# An antibody Fv against a ChsH2 OB-fold protein

The target was a ChsH2 C-terminal OB-fold domain-containing protein from Actinomycetes.

Target sequence: MSEQKVSRLGPWVERPFPPLLPEIVPFWEGLRRHEFRLVKCRRCGACYYPYTVCVRHADIPDFDEMEWAPTSGRGTVFAHLTVHKVVDPAFQPDLPYVLALIELDEGPLFATRIVDCDPQDVRIGRRAAVKYHDVPGQDRTLPFFVLQD

Starting Fv, numbered sequentially along each chain: VH: DVQLQESGPSLVKPSQTLSLTCSVTGDSISDGGWSWIRKFPGNRLEYMGYVNYKGFAYYNPSLKSRISITRDTSKNQYYLDLNSVTTEDTATYYCANLALEYWGQGTLVTVSA VL: DIVLTQSPATLSVTPGNSVSLSCRASQSISKKLHWYQQKSHESPRLLIKYASKLVSGIPSRFSGSGSGTDFTLSINSVETEDFGMYFCQQSLISPETFGGGTKLEIK

Computed backbone of the complex, before any changes:
């Protein structure tokens, strides 16, 4: 059987990380533990990303009513595109790669890369799950997604 | 006002499934989140998990392979199933809303041969 | 998991005196700390939410303070109905966790 060309993470090259905003530190701490955390409403359990008050109960917005919770890390491809060219040399080894919006089972849209697949297999409606990438030599973990069967 | 009442068996044999029902009155369960908590002999409280307004459930990792929380909005009830119980699961079980403001009276479940 | 450590484990008091109960968190939980009372054969009863907000219907002799890792429940002029167990609980990160409790008993 011939090997399929895959969307893969190339050799790790130093690159910018998303900023560590104080409000979302628990999200990043969760990733280091291989846990996909979202904020949830303490009244109804509705989940949000990255950080907001509950829109279902927001007569008066109250961040005290929000709690970080482990979630499934699973969802459905909502939108995607394949990147064939980049300017930043750090991302060149990863080409071609797939950017996607994942509609998480808990509701929020989550922007990420889909890795370890033929880009042609990425279709709207496909199931996907988080793959935690522990950055070599650093105390950071990035949330990529992989297609599920 | 919101009221919660646990029901189910008071005695369960090891290796079986513990099944409990929480009946909710005074509010629709489809508008909120609903929890199960247990209190062991010796007064240790453990949060077991919850079901949210859409019917998705989330579990304490210590229980996740054994626990199921489901609901039936037409009966205004939600349920706990705990599989493969041992004597260490002997506890008083409480249902409560997600924010732990309203609690049922609790039901003692003994796991014994 | 966030560990809550309550002290003392048991507190003996003569009615009419005031007491303070301590809850310490293993990491900062901001003000996301709640206090419960549980008397024998009863369900837990929420007293204080978000460190310092007194719940409607709870006597004003109860008050809470603290932020970050160190929290205190105070009972001014303890009454005989106040004896029982007291638990703290955090809501920063699931799973919610409880302290081990402080038993308030008559001296």

All structures and changes in binding described here were predicted, not measured.

## The loops around target K40

The first design substituted G to D at heavy-chain position 33 and Y to F at heavy-chain position 50. G33 had made a backbone hydrogen bond with target R43, and Y50 had hydrogen-bonded to target K40. Once these substitutions were made, the binder was predicted to grip about as tightly as the starting design, which was retained. D33 formed a salt bridge with K40, while F50 only packed against it, so one polar partner may simply have replaced another.

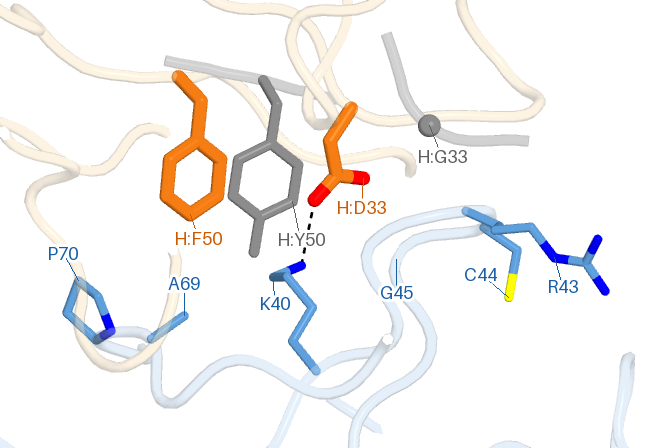
Heavy-chain G33D and Y50F near target K40 and R43, with old side chains gray, new ones orange and target residues blue. These views use one predicted model apiece and draw its polar contacts as dashes; the text goes by what most predictions agree on, which may be fewer bonds.

The next design substituted G to M at heavy-chain position 32, G to W at heavy-chain position 33 and S to L at light-chain position 94. G32 had grazed target R43 and C44, G33 had bonded to R43, and S94 had hydrogen-bonded to target K40, E67 and W68. The predicted binding outlook was positive, and this became the best design so far. M32 found no steady partner, but W33 lay against K40, C44 and G45. L94 packed on target E67, A69 and P70, and light-chain E96 gained a salt bridge with target R42. More buried surface probably helped, though no substitution could be credited alone.

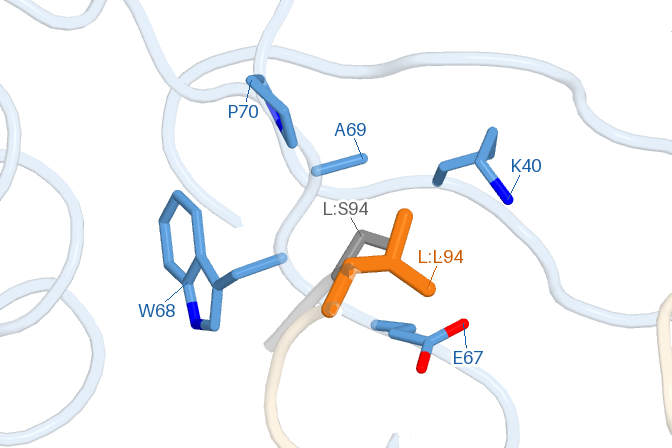
Light-chain S94L beside target K40, E67, W68, A69 and P70.

## The surface from target F63 to P70

Y to K at heavy-chain position 58 was then paired with K to F at light-chain position 32. Y58 had rested on target P70, and K32 had hydrogen-bonded to the backbone of target F63 and M66. According to the prediction, the pair made the binder far worse at holding the target than the best design so far. No reliable pose emerged, but phenylalanine could not have donated the lysine's hydrogen bonds, and lysine offered proline no flat ring.

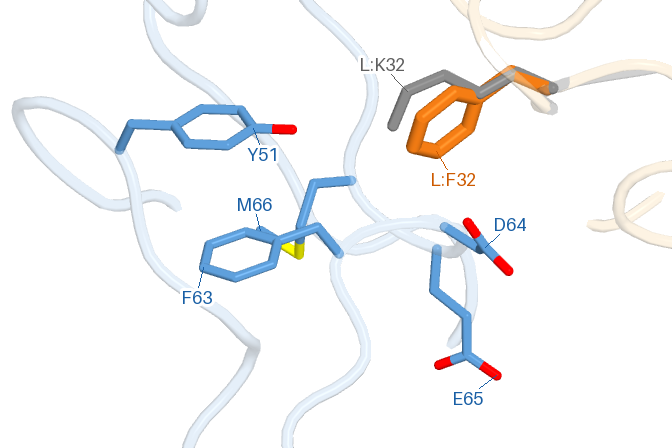
Light-chain K32F, overlaid on the earlier pose, near target F63, D64 and M66.

Another design substituted K to D at position 32, S to A at position 91 and E to L at position 96, all in the light chain. K32 had bonded to the target backbone, S91 had touched target R42, and E96 had paired with that arginine. For this variant, the modelled interface bound far worse and could not be placed with confidence. Plausibly, D32 was repelled by target D64 and E65, while L96 left R42 without its counter-charge.

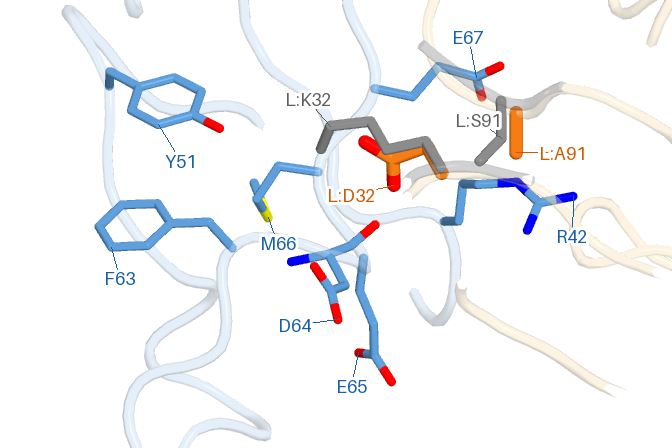
Light-chain K32D and S91A, overlaid on the earlier pose, near target R42, D64 and M66.

The following design substituted L to M at light-chain position 94 and E to T at light-chain position 96. L94 had covered target E67, A69 and P70, while E96 had bridged to R42 despite lying near the like-charged E67. Upon these substitutions, the complex was predicted to form far less readily. Its geometry was uncertain, but since methionine resembles leucine, the lost charge was the likelier cause.

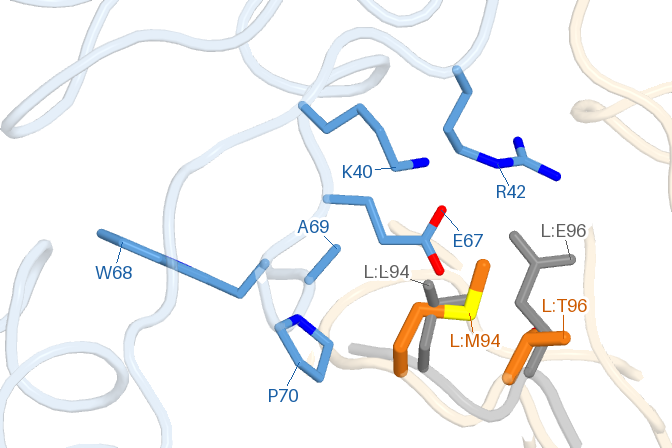
Light-chain L94M and E96T among target R42, E67, A69 and P70.

A to N at heavy-chain position 99 came next, with E to F at light-chain position 96. Both original residues had held target R42, A99 by packing and a backbone hydrogen bond, and E96 by charge. With these substitutions included, the binder was expected to fall far short of the best design so far, and no dependable pose was found. Leucine, threonine and phenylalanine at position 96 had now shared this outcome, suggesting that the acid mattered, although it was never replaced alone.

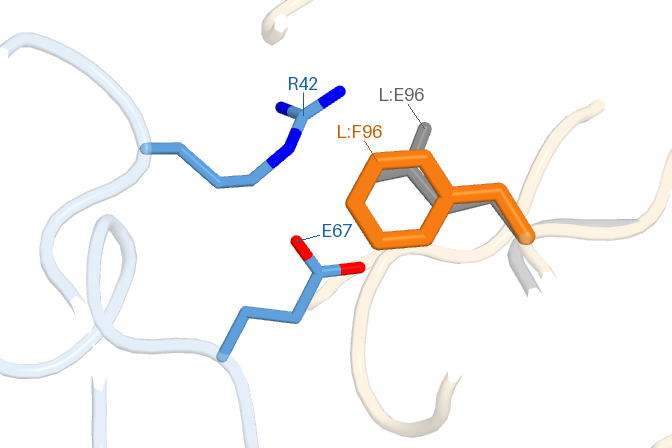
Light-chain E96F, overlaid on the earlier pose, beside target R42 and E67.

A further design substituted Y to N at heavy-chain position 58 and I to P at light-chain position 93. Y58 had packed on target P70, and I93 on target R37 and W68. Once both were made, the predicted grip was far looser, with no trustworthy arrangement of the complex. The tyrosine ring was gone again, and proline may have distorted a loop whose backbone bonded to W68 on either side of position 93.

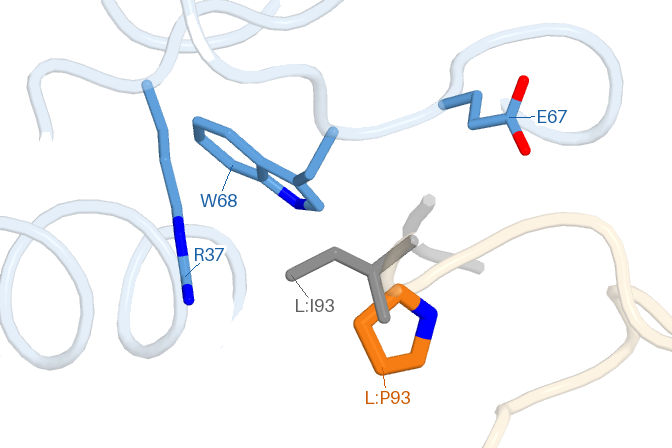
Light-chain I93P, overlaid on the earlier pose, near target R37 and W68.

Next came K to N at heavy-chain position 54 and L to F at light-chain position 92. K54 had lacked a steady contact, and L92 had made a backbone hydrogen bond with target W68. The computed binding outlook was positive, making this the best design so far. N54 also found no lasting partner, whereas F92 kept the backbone bond and packed against target P26 and W68. An aromatic ring suits such nonpolar neighbours and probably helped, though it was not tested separately.

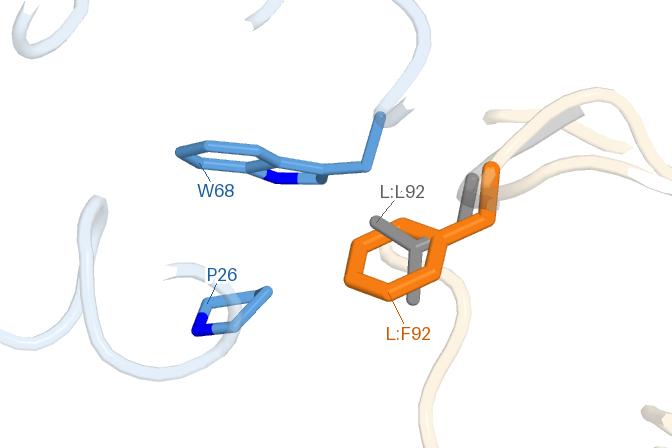
Light-chain L92F beside target P26 and W68.

The subsequent design substituted W to T at heavy-chain position 33, Y to D at heavy-chain position 50 and F to N at light-chain position 92. These rings had lain against target C44 and G45, K40, and P26 and W68, respectively. According to the prediction, the binder became far worse at holding the target. No credible pose remained, presumably because small polar side chains could not cover the same surface.

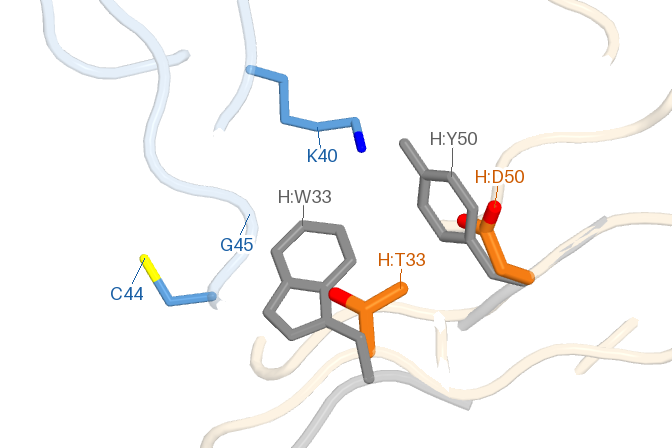
Heavy-chain W33T and Y50D, overlaid on the earlier pose, near target K40, C44 and G45.

## The light chain beside target R42 and D64

One design substituted Y to F at light-chain position 50 and S to R at light-chain position 91. Y50 had packed on target D64 and E65, and S91 on target R42. For this variant, the interface was predicted to bind far worse, and its structure was unresolved. Arginine at position 91 would have brought bulk and like charge against R42, probably a greater disturbance than losing the tyrosine hydroxyl.

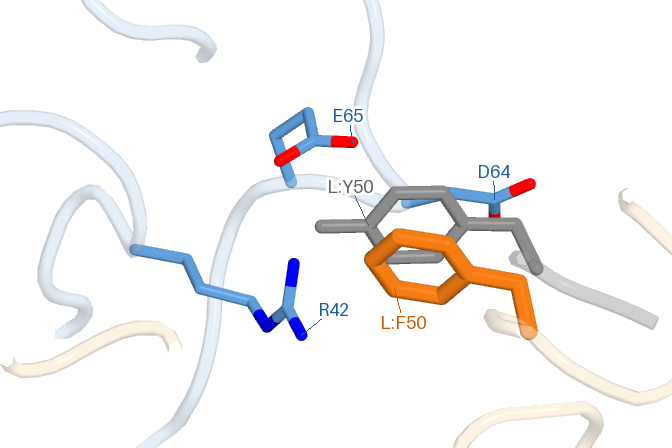
Light-chain Y50F near target R42, D64 and E65.

The same light-chain positions were then substituted Y to R at 50 and S to D at 91, again replacing contacts with the target's acidic pair and R42. Upon this change, the modelled complex formed far less readily and had no convincing pose. The new charges looked complementary, so the earlier contacts did not readily explain the result. Position 91 may have tolerated little besides serine, or position 50 may have needed tyrosine.

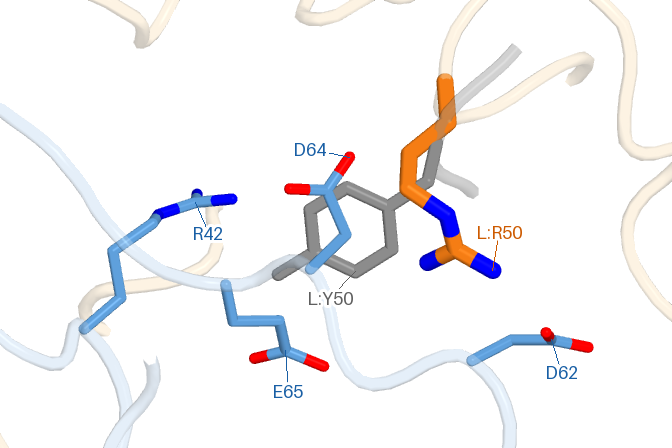
Light-chain Y50R near target R42, D62, D64 and E65.

## The third loops of both chains

A to G at heavy-chain position 99 was combined with L to F at light-chain position 94. A99 had packed on and bonded to target R42, and L94 had covered target E67, A69 and P70. With these included, the binder was expected to track the best design so far closely, and they were not kept. G99 still held R42 through its backbone, and F94 still reached A69 and P70, which may explain the tolerance.

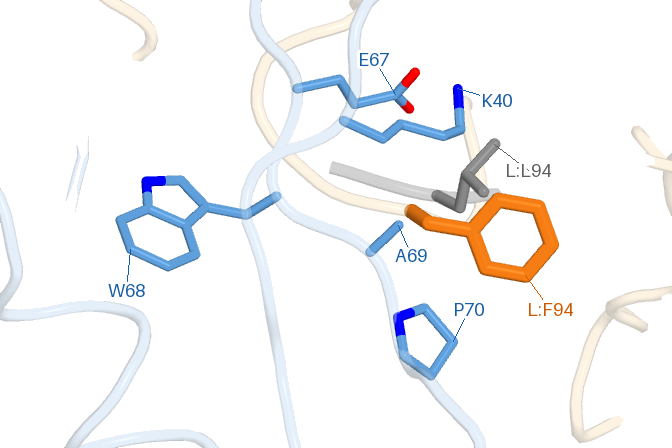
Light-chain L94F beside target E67, W68, A69 and P70.

The next design substituted I to Q at light-chain position 93 and L to S at light-chain position 94, restoring the original serine. I93 had packed on target R37 and W68, and L94 along target E67 to P70. Once these were made, the binder was predicted to grip more tightly, and it became the best design so far. The pose shifted: Q93 only brushed target R33, and S94 rested on P70. Meanwhile, heavy-chain M32 reached target C44 and heavy-chain W33 reached target C47. The substituted residues themselves touched less, so the gain may have come from reseating the heavy chain.

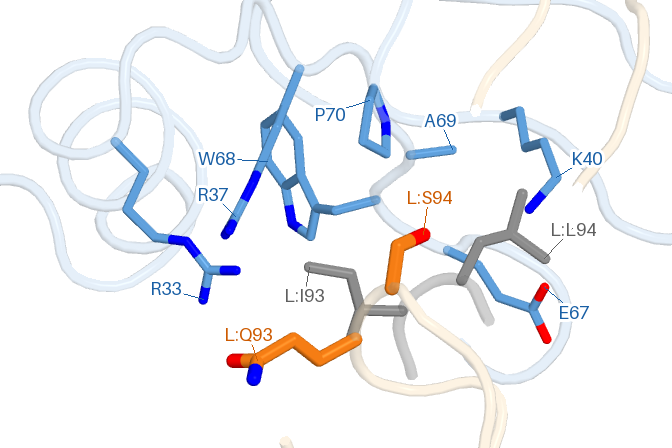
Light-chain I93Q and L94S near target R33, R37, W68 and P70.

Another design substituted L to R at heavy-chain position 98, Y to W at light-chain position 50 and S to D at light-chain position 91. L98 had packed on target K40 and R42, Y50 on target R42, D64 and E65, and S91 now hydrogen-bonded to target E67. The predicted binding outlook was strongly negative, with no reliable pose. Like charges may have contributed, with R98 facing the basic pair and D91 facing E67.

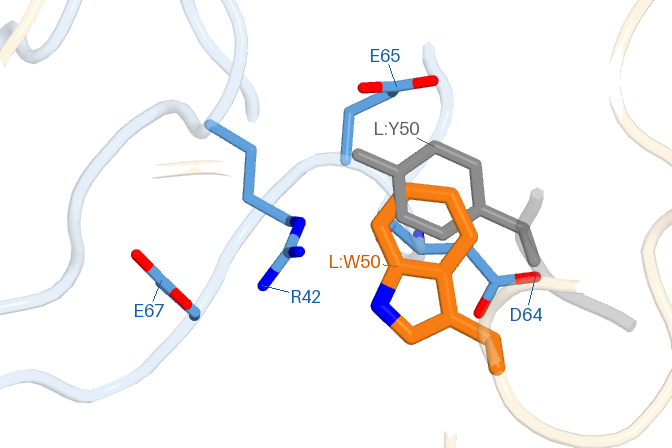
Light-chain Y50W near target R42, D64, E65 and E67.

Y to W at heavy-chain position 53 was then tried with L to A at heavy-chain position 98 and S to K at light-chain position 94. Y53 had hydrogen-bonded to the backbone of target E106, L98 had packed on target K40 and R42, and S94 had touched target P70. According to the prediction, these made the binder worse at holding the target. W53 packed on E106 without the hydrogen bond, and A98 scarcely reached the basic pair. K94 bridged to target E67 but sat near the like charges of K40 and R42. Heavy-chain N52 and N54 also lost their bonds to target E106 and D105, and the combined losses probably outweighed the salt bridge.

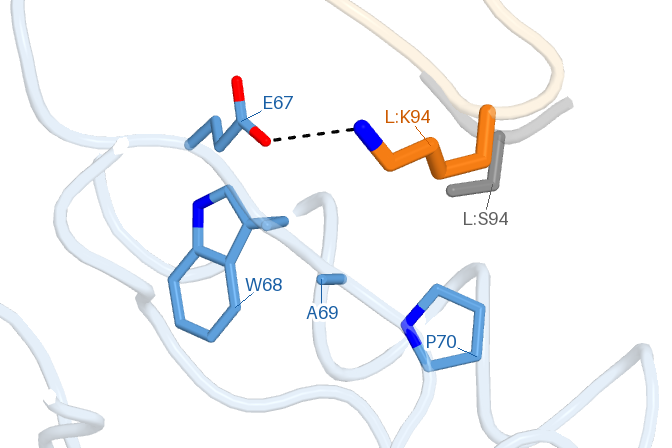
Light-chain S94K beside target E67, W68, A69 and P70.

## The interface as a whole

The best design overall carried G to M at position 32, G to W at 33 and K to N at 54 in the heavy chain, with L to F at 92 and I to Q at 93 in the light chain. Its predicted binding was far better than that of the starting design, and its interface was modelled with moderate confidence.

Final sequence: VH: DVQLQESGPSLVKPSQTLSLTCSVTGDSISDMWWSWIRKFPGNRLEYMGYVNYNGFAYYNPSLKSRISITRDTSKNQYYLDLNSVTTEDTATYYCANLALEYWGQGTLVTVSA VL: DIVLTQSPATLSVTPGNSVSLSCRASQSISKKLHWYQQKSHESPRLLIKYASKLVSGIPSRFSGSGSGTDFTLSINSVETEDFGMYFCQQSFQSPETFGGGTKLEIK

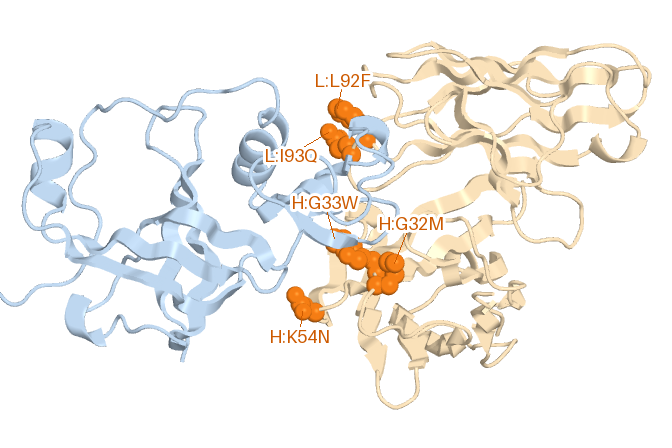
The final complex, with the target pale blue, the binder pale orange and side chains that differ from the start as orange spheres.

The predictions favored a large aromatic at heavy-chain position 33, over target K40, G45 and C47, and leucine at heavy-chain position 98, against K40 and R42. Target R42 appeared to need the acid of light-chain E96 and a backbone bond from a small residue at heavy-chain position 99. The target's acidic stretch from D62 to E67 suited light-chain K32, K53, Y50 and S91. Heavy-chain F56 and Y58 supplied rings against target P70, while heavy-chain N52, Y53 and N54 hydrogen-bonded to target D105 and E106. Light-chain position 94 accepted several uncharged side chains, and F92 arrived with a predicted gain but had no steady contact in the final pose.

Because substitutions always came in groups, the cautions remained inferences. The predictions argued against removing light-chain E96 or K32, replacing the contacting rings with small polar residues, and putting proline at light-chain position 93. They also disfavored charge at light-chain position 91 and added positive charge near target K40 and R42.